# Mutations in a minibinder against a YhcH/YjgK/YiaL family protein

A tyrosine on one of the target's strands stood out among the charged and polar side chains of the binding site. The target was a YhcH/YjgK/YiaL family protein, and its partner was an 88-residue minibinder. All structures and changes in binding were computed, not measured.

Target sequence: MILDLLSNAQLYYNQGPLFTKAFEYLSQTDFSKVEKGKYELDGQNLFAIVNEYDTVSPDNEQMESHKKYIDIQYIVAGAERIGHDFLKTQTPSQAYDNEKDFMLWGEKPSFFSVLQQGMFAVFFPHDLHMPNIKIDAPAYVKKVVIKVAVQ

Starting binder: GYVSISDILREYRKIYGKPKKKVEFELALVLANRLPKKYELYPAGGMHNIIIKVDLTPEEIKELAKDLAKKLKKAYKEWKKEQEKKKQ

Folding the sequences together gives this model.
Amino acid sequence: MILDLLSNAQLYYNQGPLFTKAFEYLSQTDFSKVEKGKYELDGQNLFAIVNEYDTVSPDNEQMESHKKYIDIQYIVAGAERIGHDFLKTQTPSQAYDNEKDFMLWGEKPSFFSVLQQGMFAVFFPHDLHMPNIKIDAPAYVKKVVIKVAVQ
Amino acid sequence: GYVSISDILREYRKIYGKPKKKVEFELALVLANRLPKKYELYPAGGMHNIIIKVDLTPEEIKELAKDLAKKLKKAYKEWKKEQEKKKQ
């Protein structure tokens, strides 16, 4: 897992050219002008999903993970908590769905981070995460999730 | 255009009222797993933010979200019966 400011993204260019391209897209785009949707940056190897939503209570949520794609989750507006854990010996609560590239985990997060505007998190396949969690009350968030194909 | 699981659940709450938190998660789960294959689903930073691509106007998207919310009510009842049978 990586958690940082977009202004520090150059520290992570060594992850590969798709990461570099992803962070350049985030840095060079005025997301106030970008509508909710899916945007291909390099075919199926790299795409962005722009979404807007209200944050939710953690009480009954589950953590998720992905096998085909690494997540770069970037906060454009608002703030949220993300629950975290590492994959060790847990058994999934919902088995991997190959078509949707996701699985679910019933354990509670080991800890929560706070992501504010201008922050990003990177979730590799072993990073269990519970995103979209409210800080205090449900609140508006605009987020970009870049899917980076696992090479 | 696009409609999210969060948009559909918002319409569900307008029609049927706010469900208990456990039921709200189960509704999102049923949507994520039981939408027709014609809908392409994209995970977007959480199960509630999974999006569905549609070739529709904004007004038609609102009507689709309402329709899917009504279908969700029925699909949830069916899913719940299946879960109860597994416990027997």

Each round mutated the best binder so far, called the template, and was judged against it.

## Round 1: L to T at 29, N to T at 33, H to K at 48

Versus the template, the variant with L to T at position 29, N to T at 33 and H to K at 48 was predicted to be the weaker binder. Binder T33 lost the hydrogen bond to target Q94, K48 replaced a hydrogen bond to target E61 with a salt bridge, and position 29 remained marginal. New contacts from binder F25 and P43 apparently did not compensate.

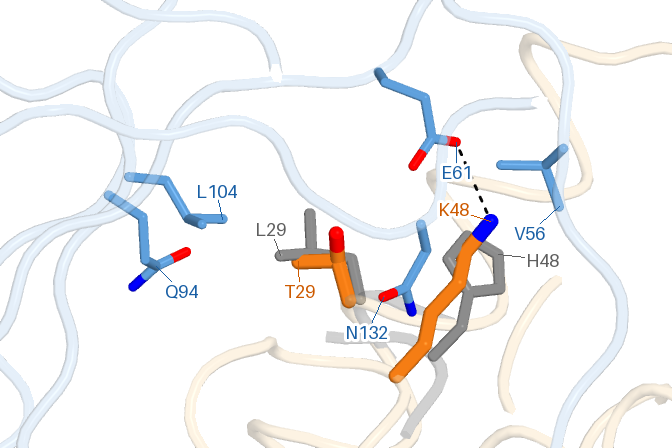
H to K at 48 and L to T at 29 near target E61, Q94 and L104, with old side chains gray, new ones orange and target residues blue. These views use one predicted model apiece and draw its polar contacts as dashes; the text goes by what most predictions agree on, which may be fewer bonds.

## Round 2: S to A at 6, K to R at 21, G to L at 46

Under S to A at position 6, K to R at 21 and G to L at 46, predicted binding was worse. Binder R21 kept the salt bridge to target D59 but lost the hydrogen bond to S57. Binder A6 settled against target Y53, and L46 against P131 and N132, so added contact did not ensure a gain.

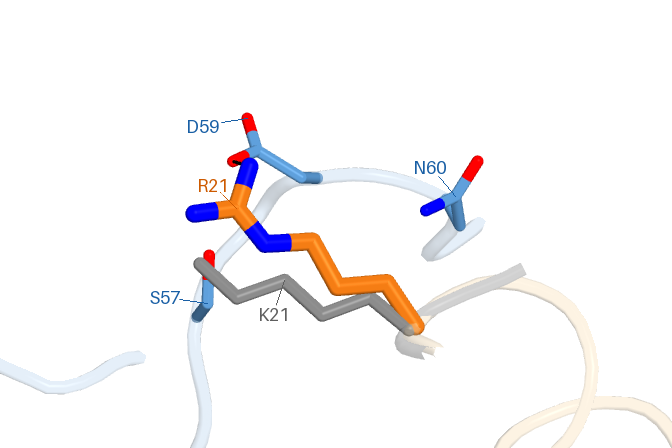
K to R at 21 beside target S57, D59 and N60.

## Round 3: K to T at 22, L to I at 29, G to K at 46

K to T at position 22, L to I at 29 and G to K at 46 gave a far worse predicted binder. The original residues only grazed the target, and the variant could not be placed reliably, leaving no contacts to explain the drop.

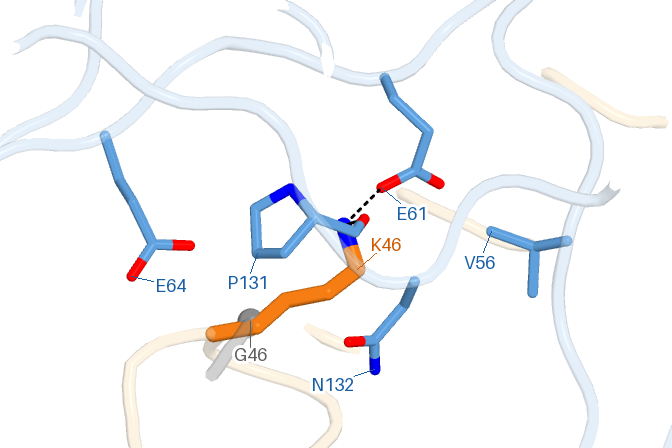
G to K at 46 near target E64, P131 and N132.

## Round 4: F to N at 25, H to M at 48, I to L at 51

For F to N at position 25, H to M at 48 and I to L at 51, computed affinity declined. Binder F25 had lain across target N60, E61 and Q62, whereas the smaller N25 engaged only N60. Binder M48 lost the hydrogen bond to target E61, while L51 added contact with target K36.

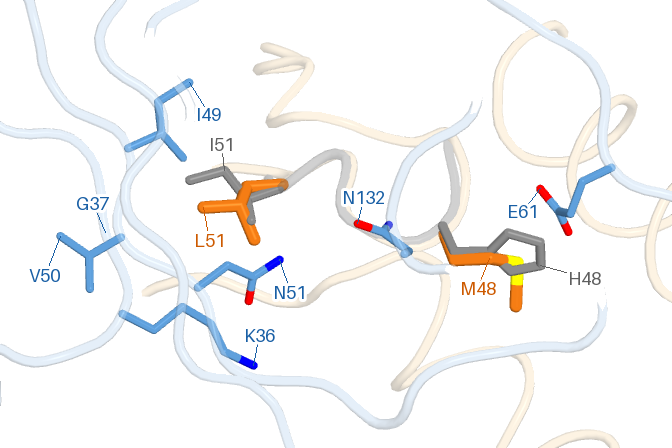
I to L at 51 and H to M at 48 with target K36, I49 and E61.

## Round 5: S to H at 4, S to W at 6, Y to I at 42

Modelled with the target, the variant with S to H at position 4, S to W at 6 and Y to I at 42 seemed far weaker. No dependable bound arrangement emerged. The binder's serines had skimmed target K36, N51 and Y53, and its Y42 had rested on target K38, so crowding or loss of the ring may have contributed.

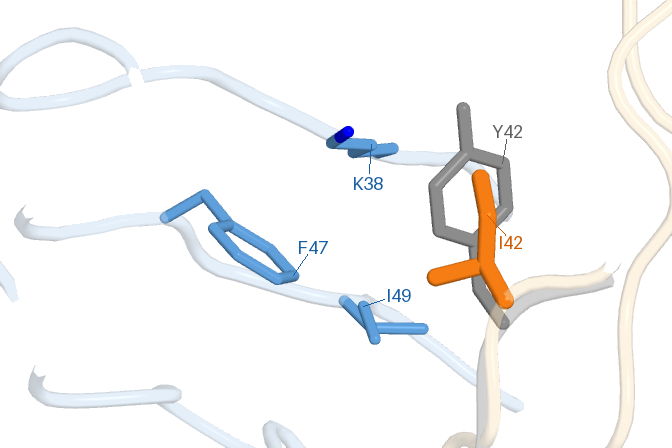
Y to I at 42 near target K38, F47 and I49.

## Round 6: L to Y at 41, N to G at 49

With L to Y at position 41 and N to G at 49, predicted binding held steady, and the template was retained. Binder Y41 lost contact with target K100. Binder G49 gave up target Y53 and N132 but kept the backbone hydrogen bond to N51, which needs no side chain. New contacts from binder H48 and I51 may have offset the losses.

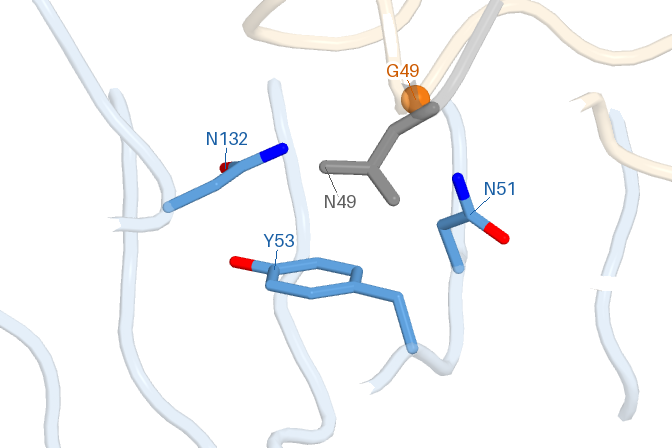
N to G at 49 beside target N51, Y53 and N132.

## Round 7: G to P at 45

Versus the template, G to P at position 45 was expected to give the weaker binder. Proline touched target V145, but the backbone hydrogen bond to target K143 disappeared, as did binder A44's contact with target I49. Proline's ring restricts the backbone and may have distorted this loop.

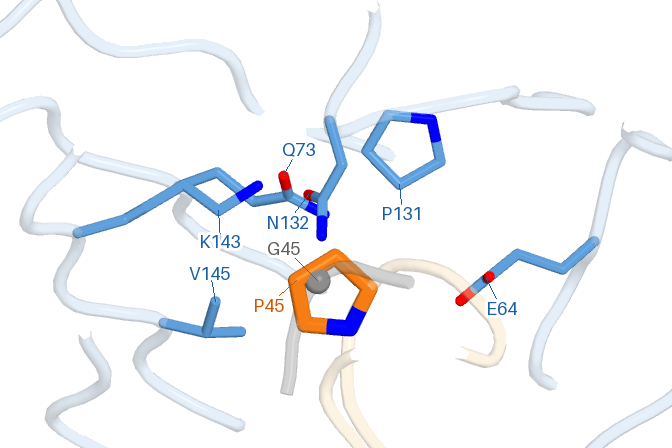
G to P at 45 near target K143 and V145.

## Round 8: K to T at 22

Under K to T at position 22, predicted binding was essentially unaffected. Threonine sat against target N60, which lysine had only brushed, but this brought no evident benefit and was not kept.

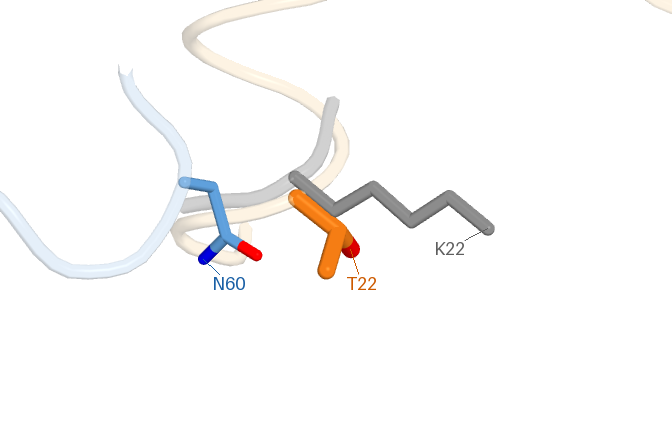
K to T at 22 beside target N60.

## Round 9: P to G at 19, K to P at 21, I to L at 51

P to G at position 19, K to P at 21 and I to L at 51 gave a better predicted binder, which became the template. Binder L51 reached target K36 as well as G37 and I49, and binder H48 pressed against target E61. Binder P21 rested on target D59, giving up lysine's polar bonds to S57 and D59, while position 19 made no lasting contact. No single mutation could be credited.

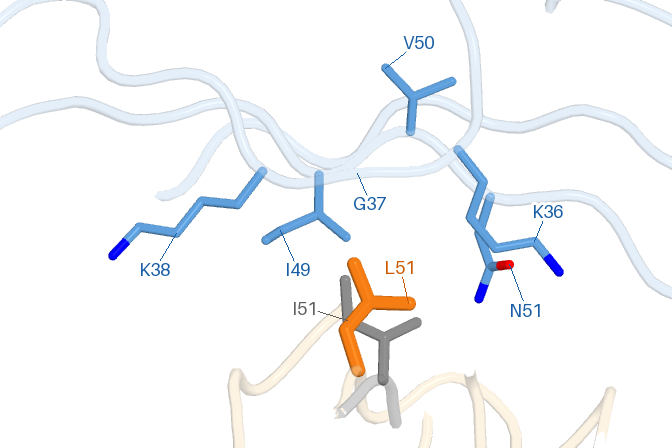
I to L at 51 against target K36, G37 and I49.

## Round 10: V to I at 3, M to L at 47

For V to I at position 3 and M to L at 47, computed affinity improved, and both were carried forward. Binder L47 kept a hydrophobic contact with target F102, released L104 and made a backbone hydrogen bond to E61. Binder position 3 stayed off the interface, although an effect through the fold could not be excluded.

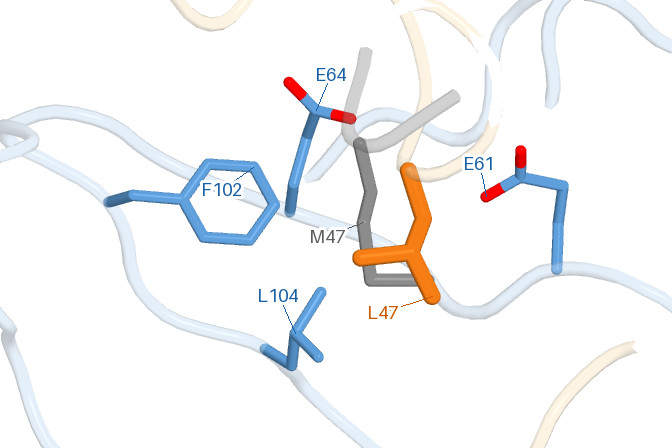
M to L at 47 near target E61, F102 and L104.

## Round 11: Y to E at 2

Modelled in the complex, the variant with Y to E at position 2 seemed a weaker binder. Tyrosine had covered target K36, G37 and K38, whereas glutamate met only G37. A broad ring apparently suited this stretch better than a charge opposite to its lysines.

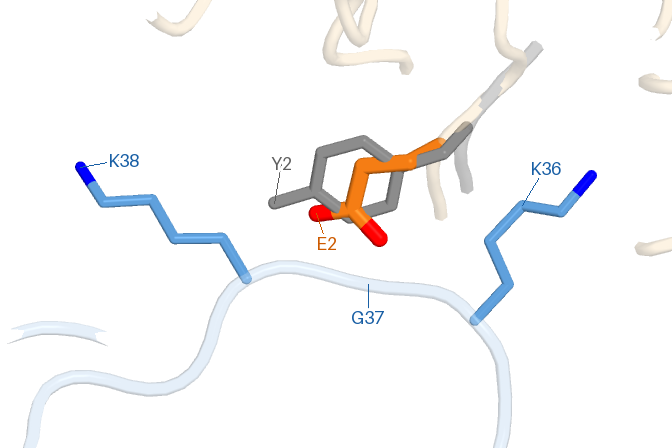
Y to E at 2 beside target K36, G37 and K38.

## Round 12: N to I at 33, Y to R at 42

With N to I at position 33 and Y to R at 42, predicted binding weakened sharply. The binder's nonpolar I33 lost the hydrogen bond to target Q94. Its R42 put a positive charge beside target K38, where the ring had rested, plausibly causing repulsion.

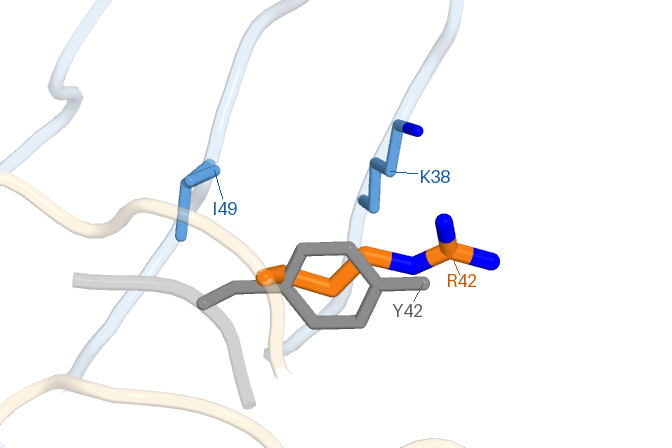
Y to R at 42 near target K38 and I49.

## Round 13: N to Y at 49

Versus the template, N to Y at position 49 was predicted to give the weaker binder. Tyrosine added contact with target N132 and a hydrogen bond to the backbone of target D54. However, binder A32 lost its backbone bond to target K100, and binder H48 its close fit against target E61, suggesting that the bulk disturbed other contacts.

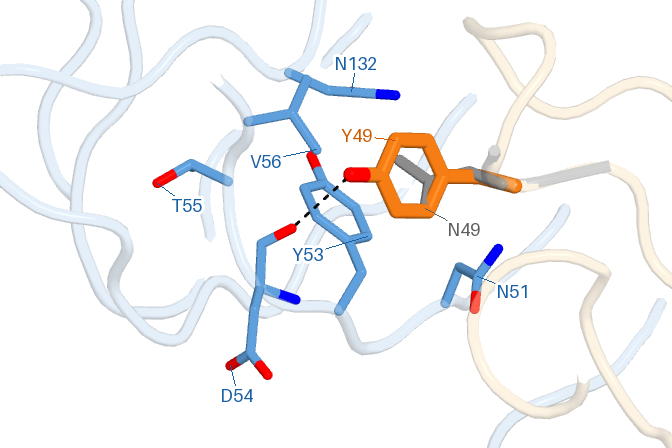
N to Y at 49 among target N51, Y53, D54 and N132.

## Round 14: F to Y at 25, L to V at 41, L to Q at 51

Under F to Y at position 25, L to V at 41 and L to Q at 51, predicted binding was far worse. Binder Q51 traded contact with target G37 and I49 for hydrogen bonds to V50 and N51, perhaps a poor return for lost hydrophobic cover. Binder Y25 lost target Q62, V41 withdrew from K100, and binder P21, A32 and N33 also lost contacts.

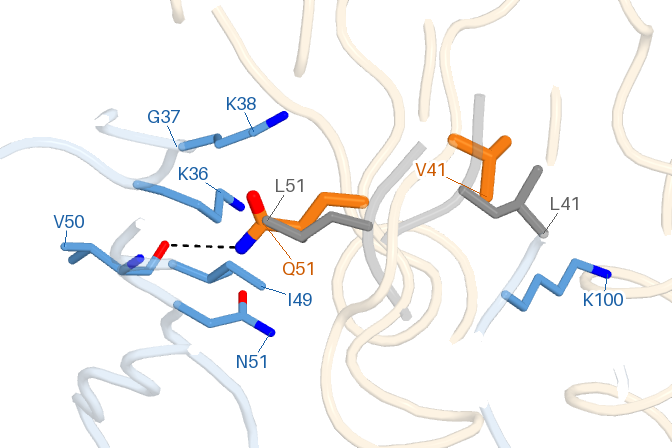
L to Q at 51 and L to V at 41 with target I49, V50, N51 and K100.

## Round 15: F to W at 25, G to Y at 45, N to I at 49

F to W at position 25, G to Y at 45 and N to I at 49 gave a worse predicted binder. The binder shifted, perhaps to accommodate the larger rings. Its W25 and Y45 found new partners, but its I49 lost the backbone hydrogen bond to target N51 and lay against target I49 and V145.

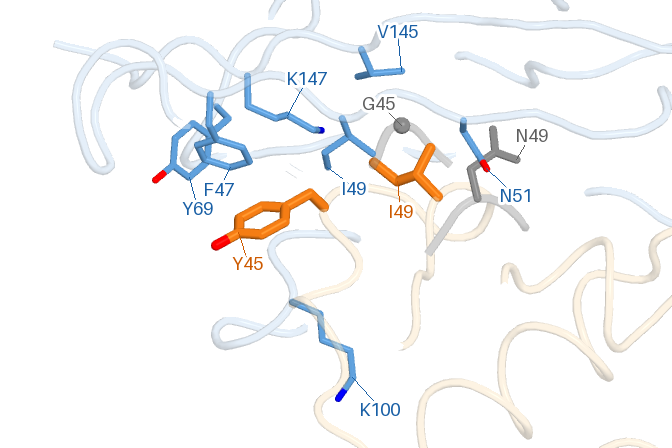
G to Y at 45 and N to I at 49 near target I49, V145 and K147, with the old binder superimposed on the new pose.

## Round 16: N to A at 49

For N to A at position 49, computed affinity improved, and the variant became the template. Alanine preserved the backbone bond to target N51 and the contact with Y53. Binder S6 and R13 gained polar bonds to target D54, and binder G45 to target N132, although Y2, A32 and L51 of the binder shed contacts. The small side chain may have let the binder settle better while still touching Y53, which glycine had not done.

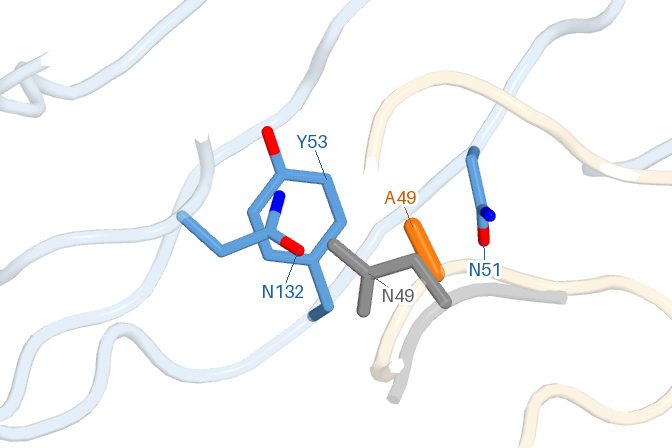
N to A at 49 beside target N51, Y53 and N132.

## Round 17: Y to R at 2, K to T at 22

Modelled with the target, the variant with Y to R at position 2 and K to T at 22 seemed far weaker. Binder R2 engaged target K36 but lost G37, T22 hydrogen-bonded to target N60, and binder L47 lost target E64 and F102. Because T22 alone had been neutral on an earlier template, arginine beside the target's lysines was the likelier cause.

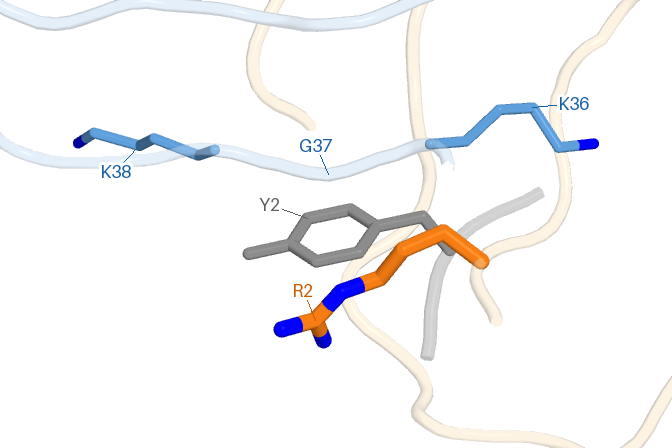
Y to R at 2 near target K36, G37 and K38.

## The resulting design

The best design came from round 16 and was predicted to bind far better than the start. It carried V to I at position 3, P to G at 19, K to P at 21, M to L at 47, N to A at 49 and I to L at 51.

Final binder: GYISISDILREYRKIYGKGKPKVEFELALVLANRLPKKYELYPAGGLHAILIKVDLTPEEIKELAKDLAKKLKKAYKEWKKEQEKKKQ

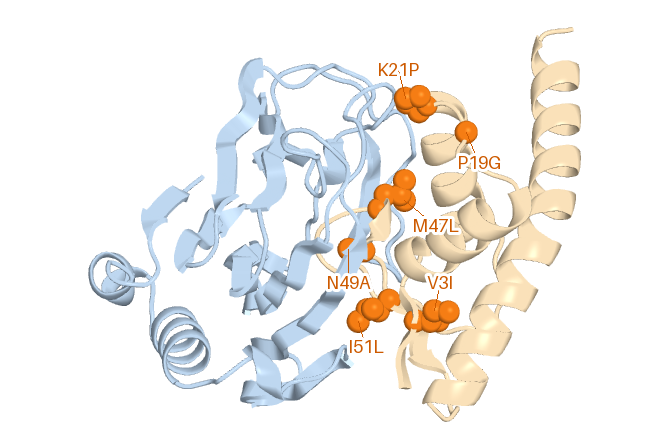
The final complex, with the target pale blue, the binder pale orange and the mutated side chains as orange spheres.

## What the predictions favored

The predictions favored a binder loop at positions 44 to 49 that gripped the target largely through its backbone, bonding to target N51, E64, N132 and K143. The preferred loop had glycines at 45 and 46, leucine at 47 against target F102, histidine at 48 beside target E61 and alanine at 49 against target Y53. Only the alanine's benefit was isolated.

Around this loop, the favored binder kept aromatic rings at positions 2 and 42 over target K36 to K38, F25 across target N60 to Q62, and hydrophobic L51 on target I49. Polar links joined binder D7 to target K36, binder S6, R10 and R13 to target D54, and binder N33 to target Q94.

Single mutations argued against glutamate at binder position 2, proline at 45 and tyrosine at 49. Combined mutations argued, less directly, against positive charge near target K36 and K38, large side chains at binder positions 45 and 46, a polar residue at 51 and loss of the bond to target Q94.